A minibinder along the edge of a bacterial thioesterase

The starting design is a 63-residue minibinder that lays its first strand alongside a strand of its target, a bacterial thioesterase. The structures and binding effects described here all come from computation, not measurement.

Target: MSSPQLPLASGLEATFEKVVPFEWTIAHYNPSLPAILSTPSMIAMMEIAAARAVECALPEGMMTLGTRIEIDHLKSCPQGSTVTAWARLDKIDGRFLYFEVEARHGNVVLGRGRVGRAIVDTKRFIKASGA

Starting design: MTYYVEYFTTRFVDEDGDPWVNFEATVYDPNGNQLAAYAPGFIKAEQEAAARAEFERKVESLR

Here is the predicted structure of the unmutated complex.
């Protein structure tokens, strides 16, 4: 079965869903705090969704890296909650990609905003970063 | 022993204007080792409801 053509175009979107593990809670940093989803972990889910939204539309050997994060964390949820992050590619400006993003637990919006990512050559980036 | 699942859904519209969807799930043990995966590939979005139901049933059987 042949795969569909995957043009890099506005409207590409993805979701990423995961049950919040302890390591993604603020209690992981400080055991005296409640085990609720941390802002950095919510953003990581959004970034994962954004990267996945365009993955099959990138030329072989290319990946994306985060460049901008503009997020409101509106509500939290405890460890064990199912969280879904959503991302949609809204704008392409050369190698720069801009996404709308949102994270939810059920019908509750946990956070939303925009992220930017840049298309880079994987091999050239790894070499340049000293890896 | 508890295990967890990571789910992805991706969507795009092809050059002819036809919408597509893809589902993917990966099952991990508590140590992060992959136990199973299911990724049936892209399907036309007009069949999404039936495909999602089959996908969810399959993923549940892996747990």
């Amino acid at each position: 079965m042949s795969s569909p053509q995957l043009p890099l175009a506005s409207g590409l979107e993805a979701t990423f869903e995961k049950v919040v593990p302890f390591e993604w809670t603020i209690a992981h940093y400080n055991p005296s705090l409640p085990a609720i989803l941390s802002t950095p972990s919510m953003i990581a889910m959004m970034e994962i969704a954004a990267a996945r939204a365009v993955e099959c539309a990138l030329p072989e050997g290319m990946m994306t890296l985060g460049t901008r994060i503009e997020i409101d964390h509106l509500k939290s949820c405890p460890q064990g909650s199912t969280v879904t992050a959503w991302a949609r590619l809204d704008k392409i400006d050369g190698r720069f990609l801009y996404f709308e993003v949102e994270a939810r637990h059920g019908n509750v919006v946990l956070g939303r905003g925009r992220v930017g990512r840049a298309i880079v050559d994987t091999k050239r980036f790894i070499k340049a970063s000293g890896a | 022993m508890t295990y967890y699942v990571e789910y992805f859904t991706t969507r795009f519209v092809d050059e002819d204007g036809d919408p597509w969807v893809n589902f993917e799930a990966t099952v991990y043990d508590p140590n992060g080792n992959q136990l199973a995966a299911y990724a049936p590939g892209f399907i036309k979005a007009e069949q999404e409801a039936a495909a999602r139901a089959e996908f969810e049933r399959k993923v549940e059987s892996l747990r």

Binder Y7, T9 and R11 make backbone hydrogen bonds with target E17, T15 and E13. Between them, binder F8 and T10 lie against the target, while F12, W20 and F42 cover its N-terminal loop. Binder E6 and E24 form salt bridges with target K18 and R52. Each round mutates the parent sequence, the best design so far, and only a variant that outranks it is carried forward.

The first round combines T9P, T10D and E15R. Binder T9 pairs with target T15, T10 rests on target A14, and E15 has no stable contact. This form of the binder is predicted to grip the target far less tightly. It finds no reliable pose, plausibly because proline lacks the backbone NH needed for strand pairing.

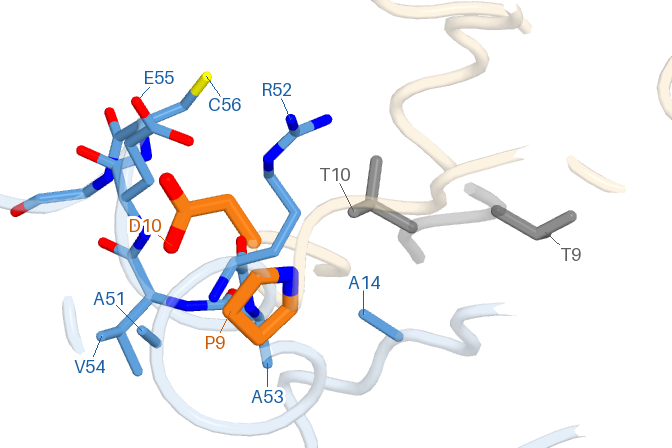
T10D and T9P near target A14 and R52, overlaid on the parent's pose, with old side chains gray, new ones orange and target residues blue. In every panel, a dashed line is a polar contact in that particular model; a bond that most other predictions lack is treated as absent in the text.

Next, consider T9Y with R11E, at the positions paired with target T15 and E13. They are predicted to worsen binding sharply, and the docking becomes uncertain. A glutamate facing target E13 may be repelled, though the tyrosine could also contribute.

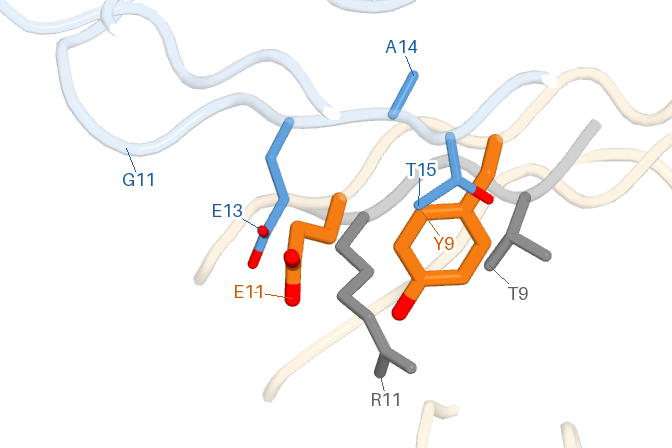
R11E and T9Y near target E13 and T15, overlaid on the parent's pose.

Y4R, N31D and Q47E replace a tyrosine lying against target K18 and two residues with no lasting target contact. Introducing them is expected to lower binding. No dependable pose emerges; arginine beside the target's lysine may be unfavorable.

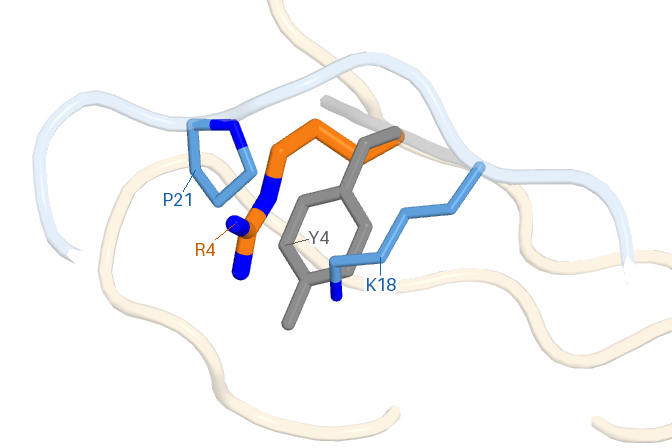
Y4R with target K18 and P21.

F8R, T9Y and E24Y alter the ring against target F16, I48 and R52, the residue paired with target T15, and the salt bridge to target R52. The modelled grip is much weaker, with no settled pose. Removing an acid and adding a base beside the target's arginine probably makes a poor electrostatic match.

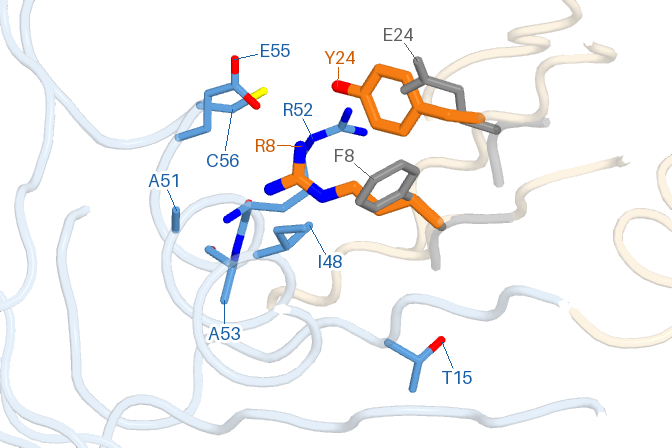
F8R and E24Y near target I48 and R52, overlaid on the parent's pose.

Now take F8W, F12N and V13M. Binder F8 sits against target F16, I48 and R52, F12 spans target P4 through P7 and L12, and V13 makes no consistent contact. The combination tends to worsen predicted binding and leaves the placement unclear. Asparagine would give up much of the nonpolar cover on the loop, and tryptophan may be too large.

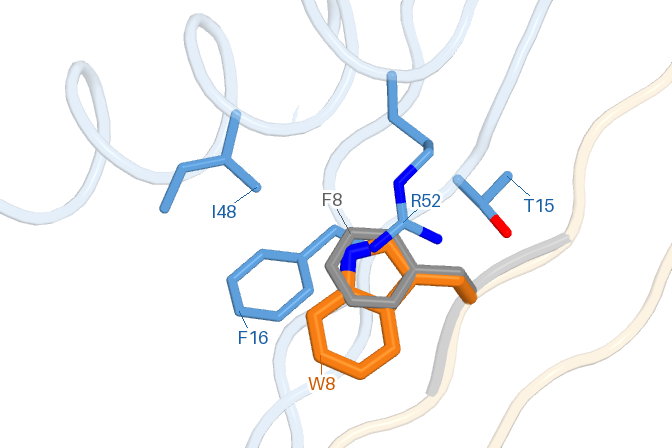
F8W with target F16, I48 and R52.

F8R and T9Y return, replacing the ring by target R52 and the partner of target T15, this time with N33D in a loop without stable target contacts. Introducing them lowers computed binding greatly. The pose is again unreliable even with binder E24 intact, so losing that salt bridge is not needed for such a drop.

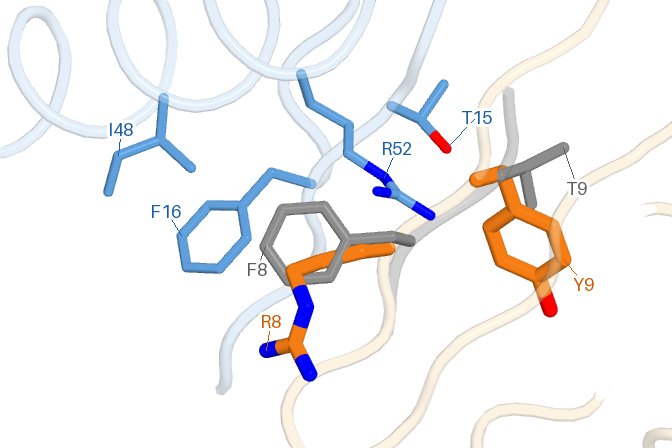
F8R and T9Y with target T15, F16 and R52.

The next round brings Y7H, T10D and V13I. Binder Y7 pairs with and leans on target E17, T10 touches target A14, and V13 has no regular partner. This form is predicted to hold far less tightly and has no clear pose. Burying aspartate near the target's alanine would likely be costly.

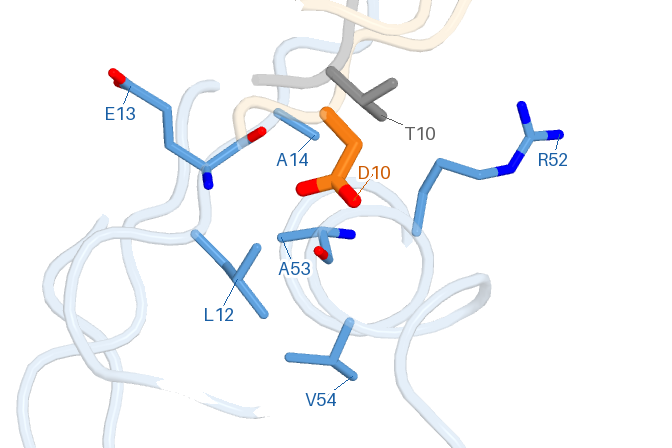
T10D near target A14 and A53, overlaid on the parent's pose.

Consider V5P, T9S and T10V, where binder V5 grazes target E17 and K18, T9 pairs with target T15, and T10 contacts target A14. Together they improve predicted binding and become part of the parent sequence. S9 keeps the backbone bond and V10 meets target R52. Binder Y4 moves from target K18 to V19, and the binder's own R52 gains a salt bridge to target E17, while packing on target E13 and L12 is lost. Swapping threonine's hydroxyl for a methyl at position 10 may suit this partly buried spot, but no mutation can be credited alone.

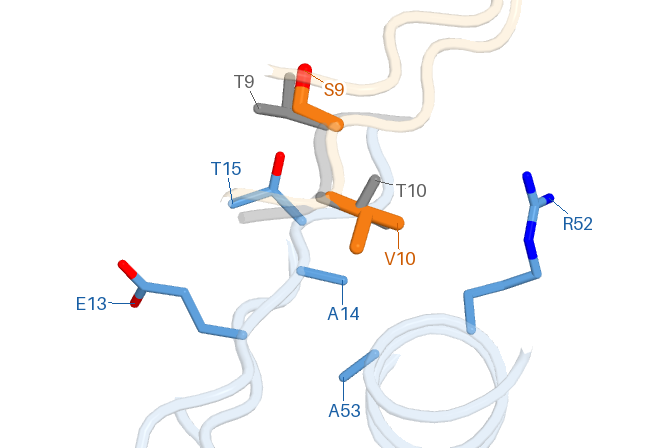
T10V and T9S with target A14, T15 and R52.

Y7H and F8Y change the rings resting on target E17 and on target F16, I48 and R52. Introducing the pair is expected to reduce binding steeply. No trustworthy pose remains to explain it, though the added hydroxyl at position 8 may be hard to accommodate.

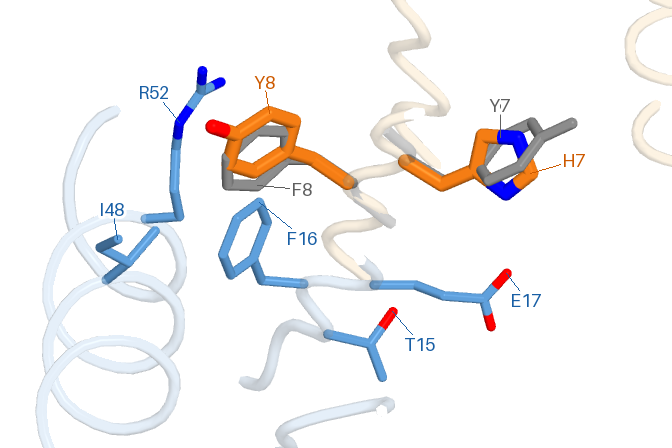
F8Y and Y7H with target F16, E17, I48 and R52.

P5H and S9R replace the proline brushing target E17 and the serine paired with target T15. This form grips much less tightly in the prediction. Yet H5 hydrogen-bonds to target E17 and packs against it and V19, and R9 keeps the backbone pairing. The salt bridge from binder R52 to target E17 disappears, perhaps displaced by the histidine, but the contacts hardly explain so large a fall.

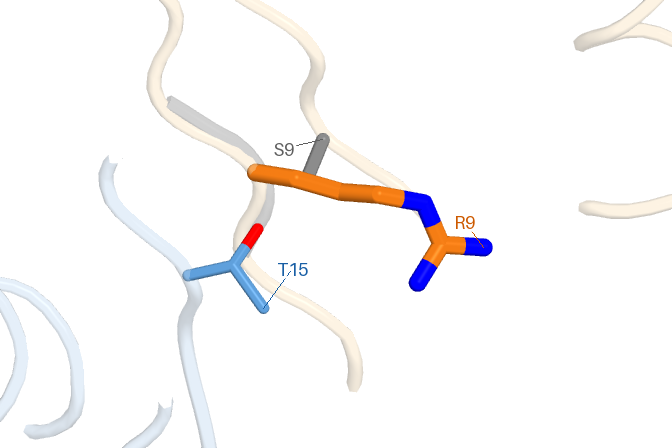
S9R with target T15.

Then come F8P and V10E, both at residues lying against target R52. They are predicted to worsen binding severely, leaving no defined pose. Proline probably distorts the strand, and glutamate puts a charge where valine offered a nonpolar surface.

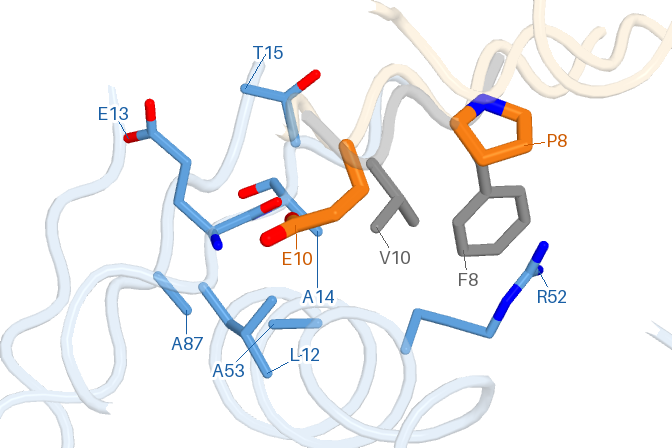
F8P and V10E near target A14, R52 and A53, overlaid on the parent's pose.

N22R and F42I replace an asparagine that just reaches target C56 and a ring on target L6. Introducing them raises predicted binding, and both join the parent sequence. R22 packs against target L6 and C56, despite the like charge of target R52 nearby. I42 contacts target S3 and P4, with a backbone hydrogen bond to S3. Binder F8 trades target I48 for A14, V10 reaches target L6, and F12 gains target Q5. The pair seems to seat the target's N-terminal loop more snugly.

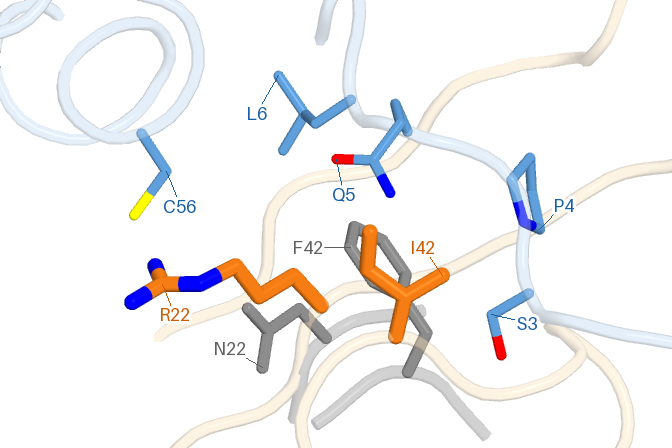
F42I and N22R with target S3, P4, L6 and C56.

E6L, R11K and R52L alter the binder's salt bridges to target K18 and E17, and the arginine bonded to target E13 and T15. The predicted grip is far looser, with no convincing pose. Leucine cannot replace either charge pair, a likely part of the cost.

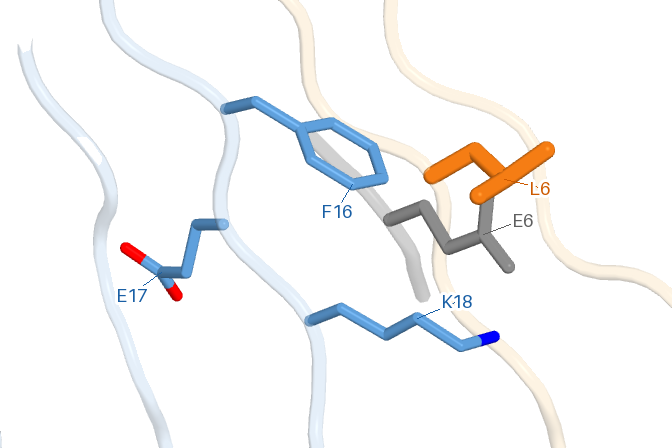
E6L near target K18, overlaid on the parent's pose.

Consider Y7R, I42S and R52K. Binder Y7 and R52 both engage target E17, and I42 holds target S3 and P4. The set worsens computed binding greatly. R7 keeps the strand pairing and adds a salt bridge to target E17, but S42 and K52 make no lasting contact, and the packing gained on target A14, L6 and Q5 goes. The new charge pair apparently cannot offset these losses.

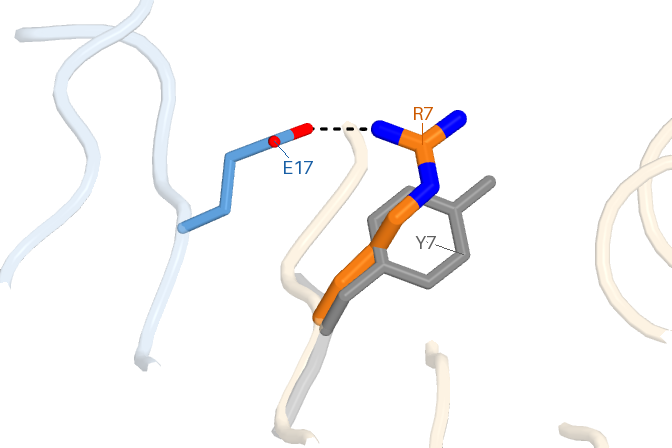
Y7R with target E17.

Y7N and I42F remove the ring on target E17 and restore phenylalanine where isoleucine holds target S3 and P4. Introducing them is expected to lower binding substantially. N7 hydrogen-bonds to target E17, and F42 contacts target P4 and L6 without the bond to S3. Binder V10 loses target L6 and A53, and F8 shifts back to target I48. This hints that isoleucine supports the closer seating, although Y7N may share the cost.

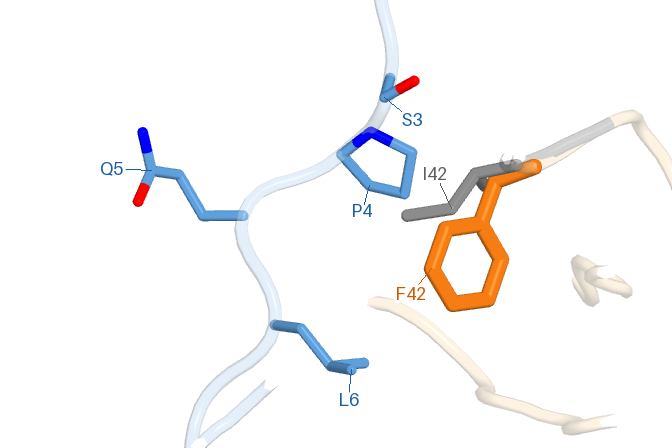
I42F with target S3, P4 and L6.

E6Y, S9W and D14M change the binder residues meeting target K18, T15 and P4, respectively. This form is modelled as gripping far more weakly, and its placement is unresolved. The missing salt bridge and the bulk at position 9 are both plausible causes.

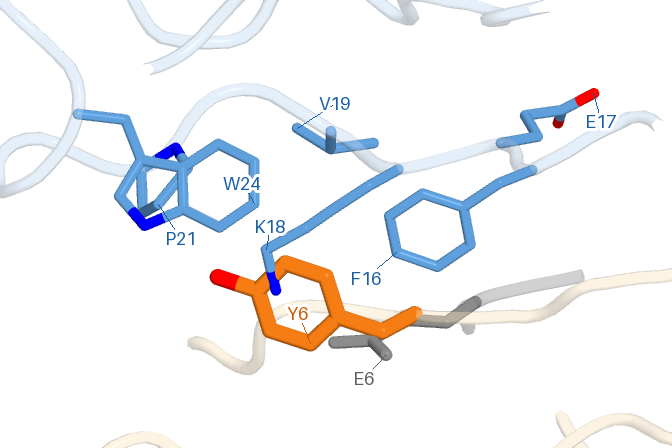
E6Y near target K18, overlaid on the parent's pose.

Now consider V10L with R52K, where the valine sits on target L6 and A53 and the binder's arginine pairs with target E17. They tend to worsen predicted binding. K52 keeps the salt bridge and L10 adds target A14, but binder F12 loses target Q5, P7 and L12. The longer leucine may nudge the neighboring ring off the loop.

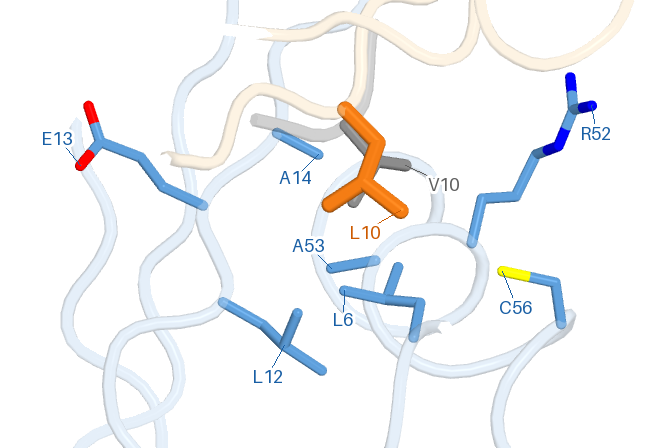
V10L with target L6, L12, A14 and A53.

S9E, R11Y and E24I replace the binder's strand partners of target T15 and E13 and its acid facing target R52. Introducing them causes a large drop in predicted binding. No firm pose survives, possibly because the salt bridge and the arginine's hydrogen bond to target T15 go together.

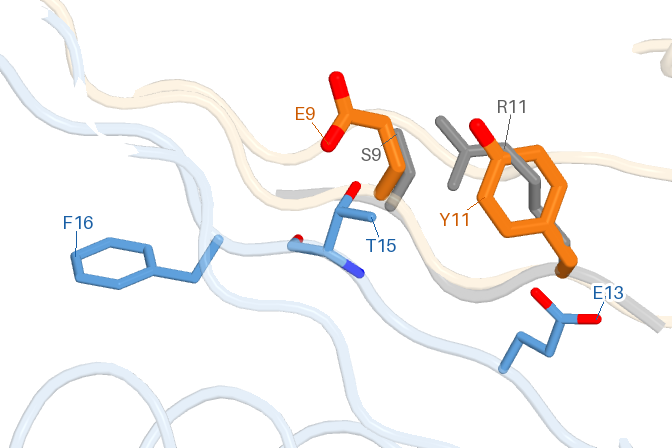
R11Y and S9E near target E13 and T15, overlaid on the parent's pose.

S9E also appears with F12L, changing the partner of target T15 and the ring across target P4 through P7 and L12. This form is predicted to grip much less tightly. E9 retains the backbone bond, but L12 of the binder reaches only target P4 and L6, and V10 loses target L6 and A53. Leucine seems too small to cover the loop, though the glutamate may matter too.

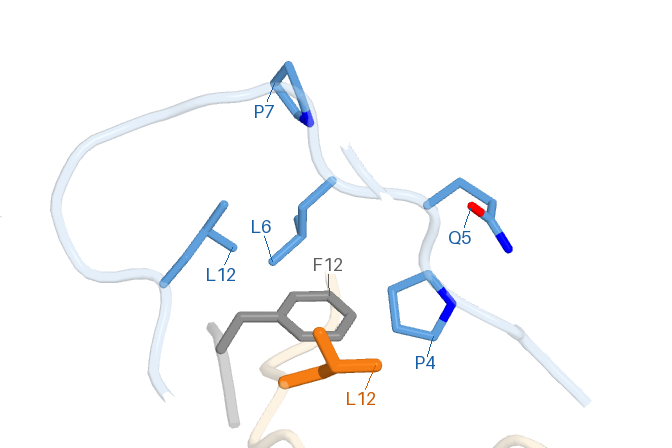
F12L with target P4, Q5, L6, P7 and L12.

The best design carries V5P, T9S, T10V, N22R and F42I. It is predicted to bind far better than the start, with a confidently modelled interface.

Final design: MTYYPEYFSVRFVDEDGDPWVRFEATVYDPNGNQLAAYAPGIIKAEQEAAARAEFERKVESLR

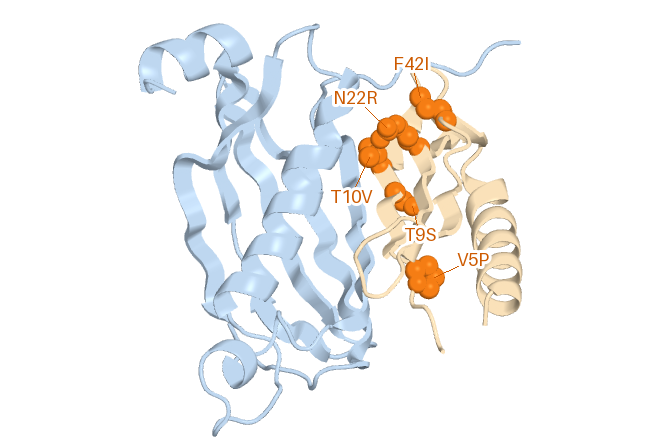
The final complex, with the target pale blue, the binder pale orange and side chains that differ from the start as orange spheres.

The predictions favor an unbroken binder strand whose positions 7, 9 and 11 pair with target E17, T15 and E13, carrying tyrosine, a small polar residue and arginine. Between them they favor phenylalanine at 8, compact nonpolar valine at 10, and phenylalanine at 12 across the target's N-terminal loop. Binder W20, R22 and I42 complete the cover of that loop, while binder E6, E24 and R52 complement target K18, R52 and E17. Because mutations always came in groups, each preference is an inference. The predictions argue against proline within the paired strand, bulk or charge at 9, acids or a longer side chain at 10, replacing the rings at 7, 8 and 12, and giving up the salt bridges.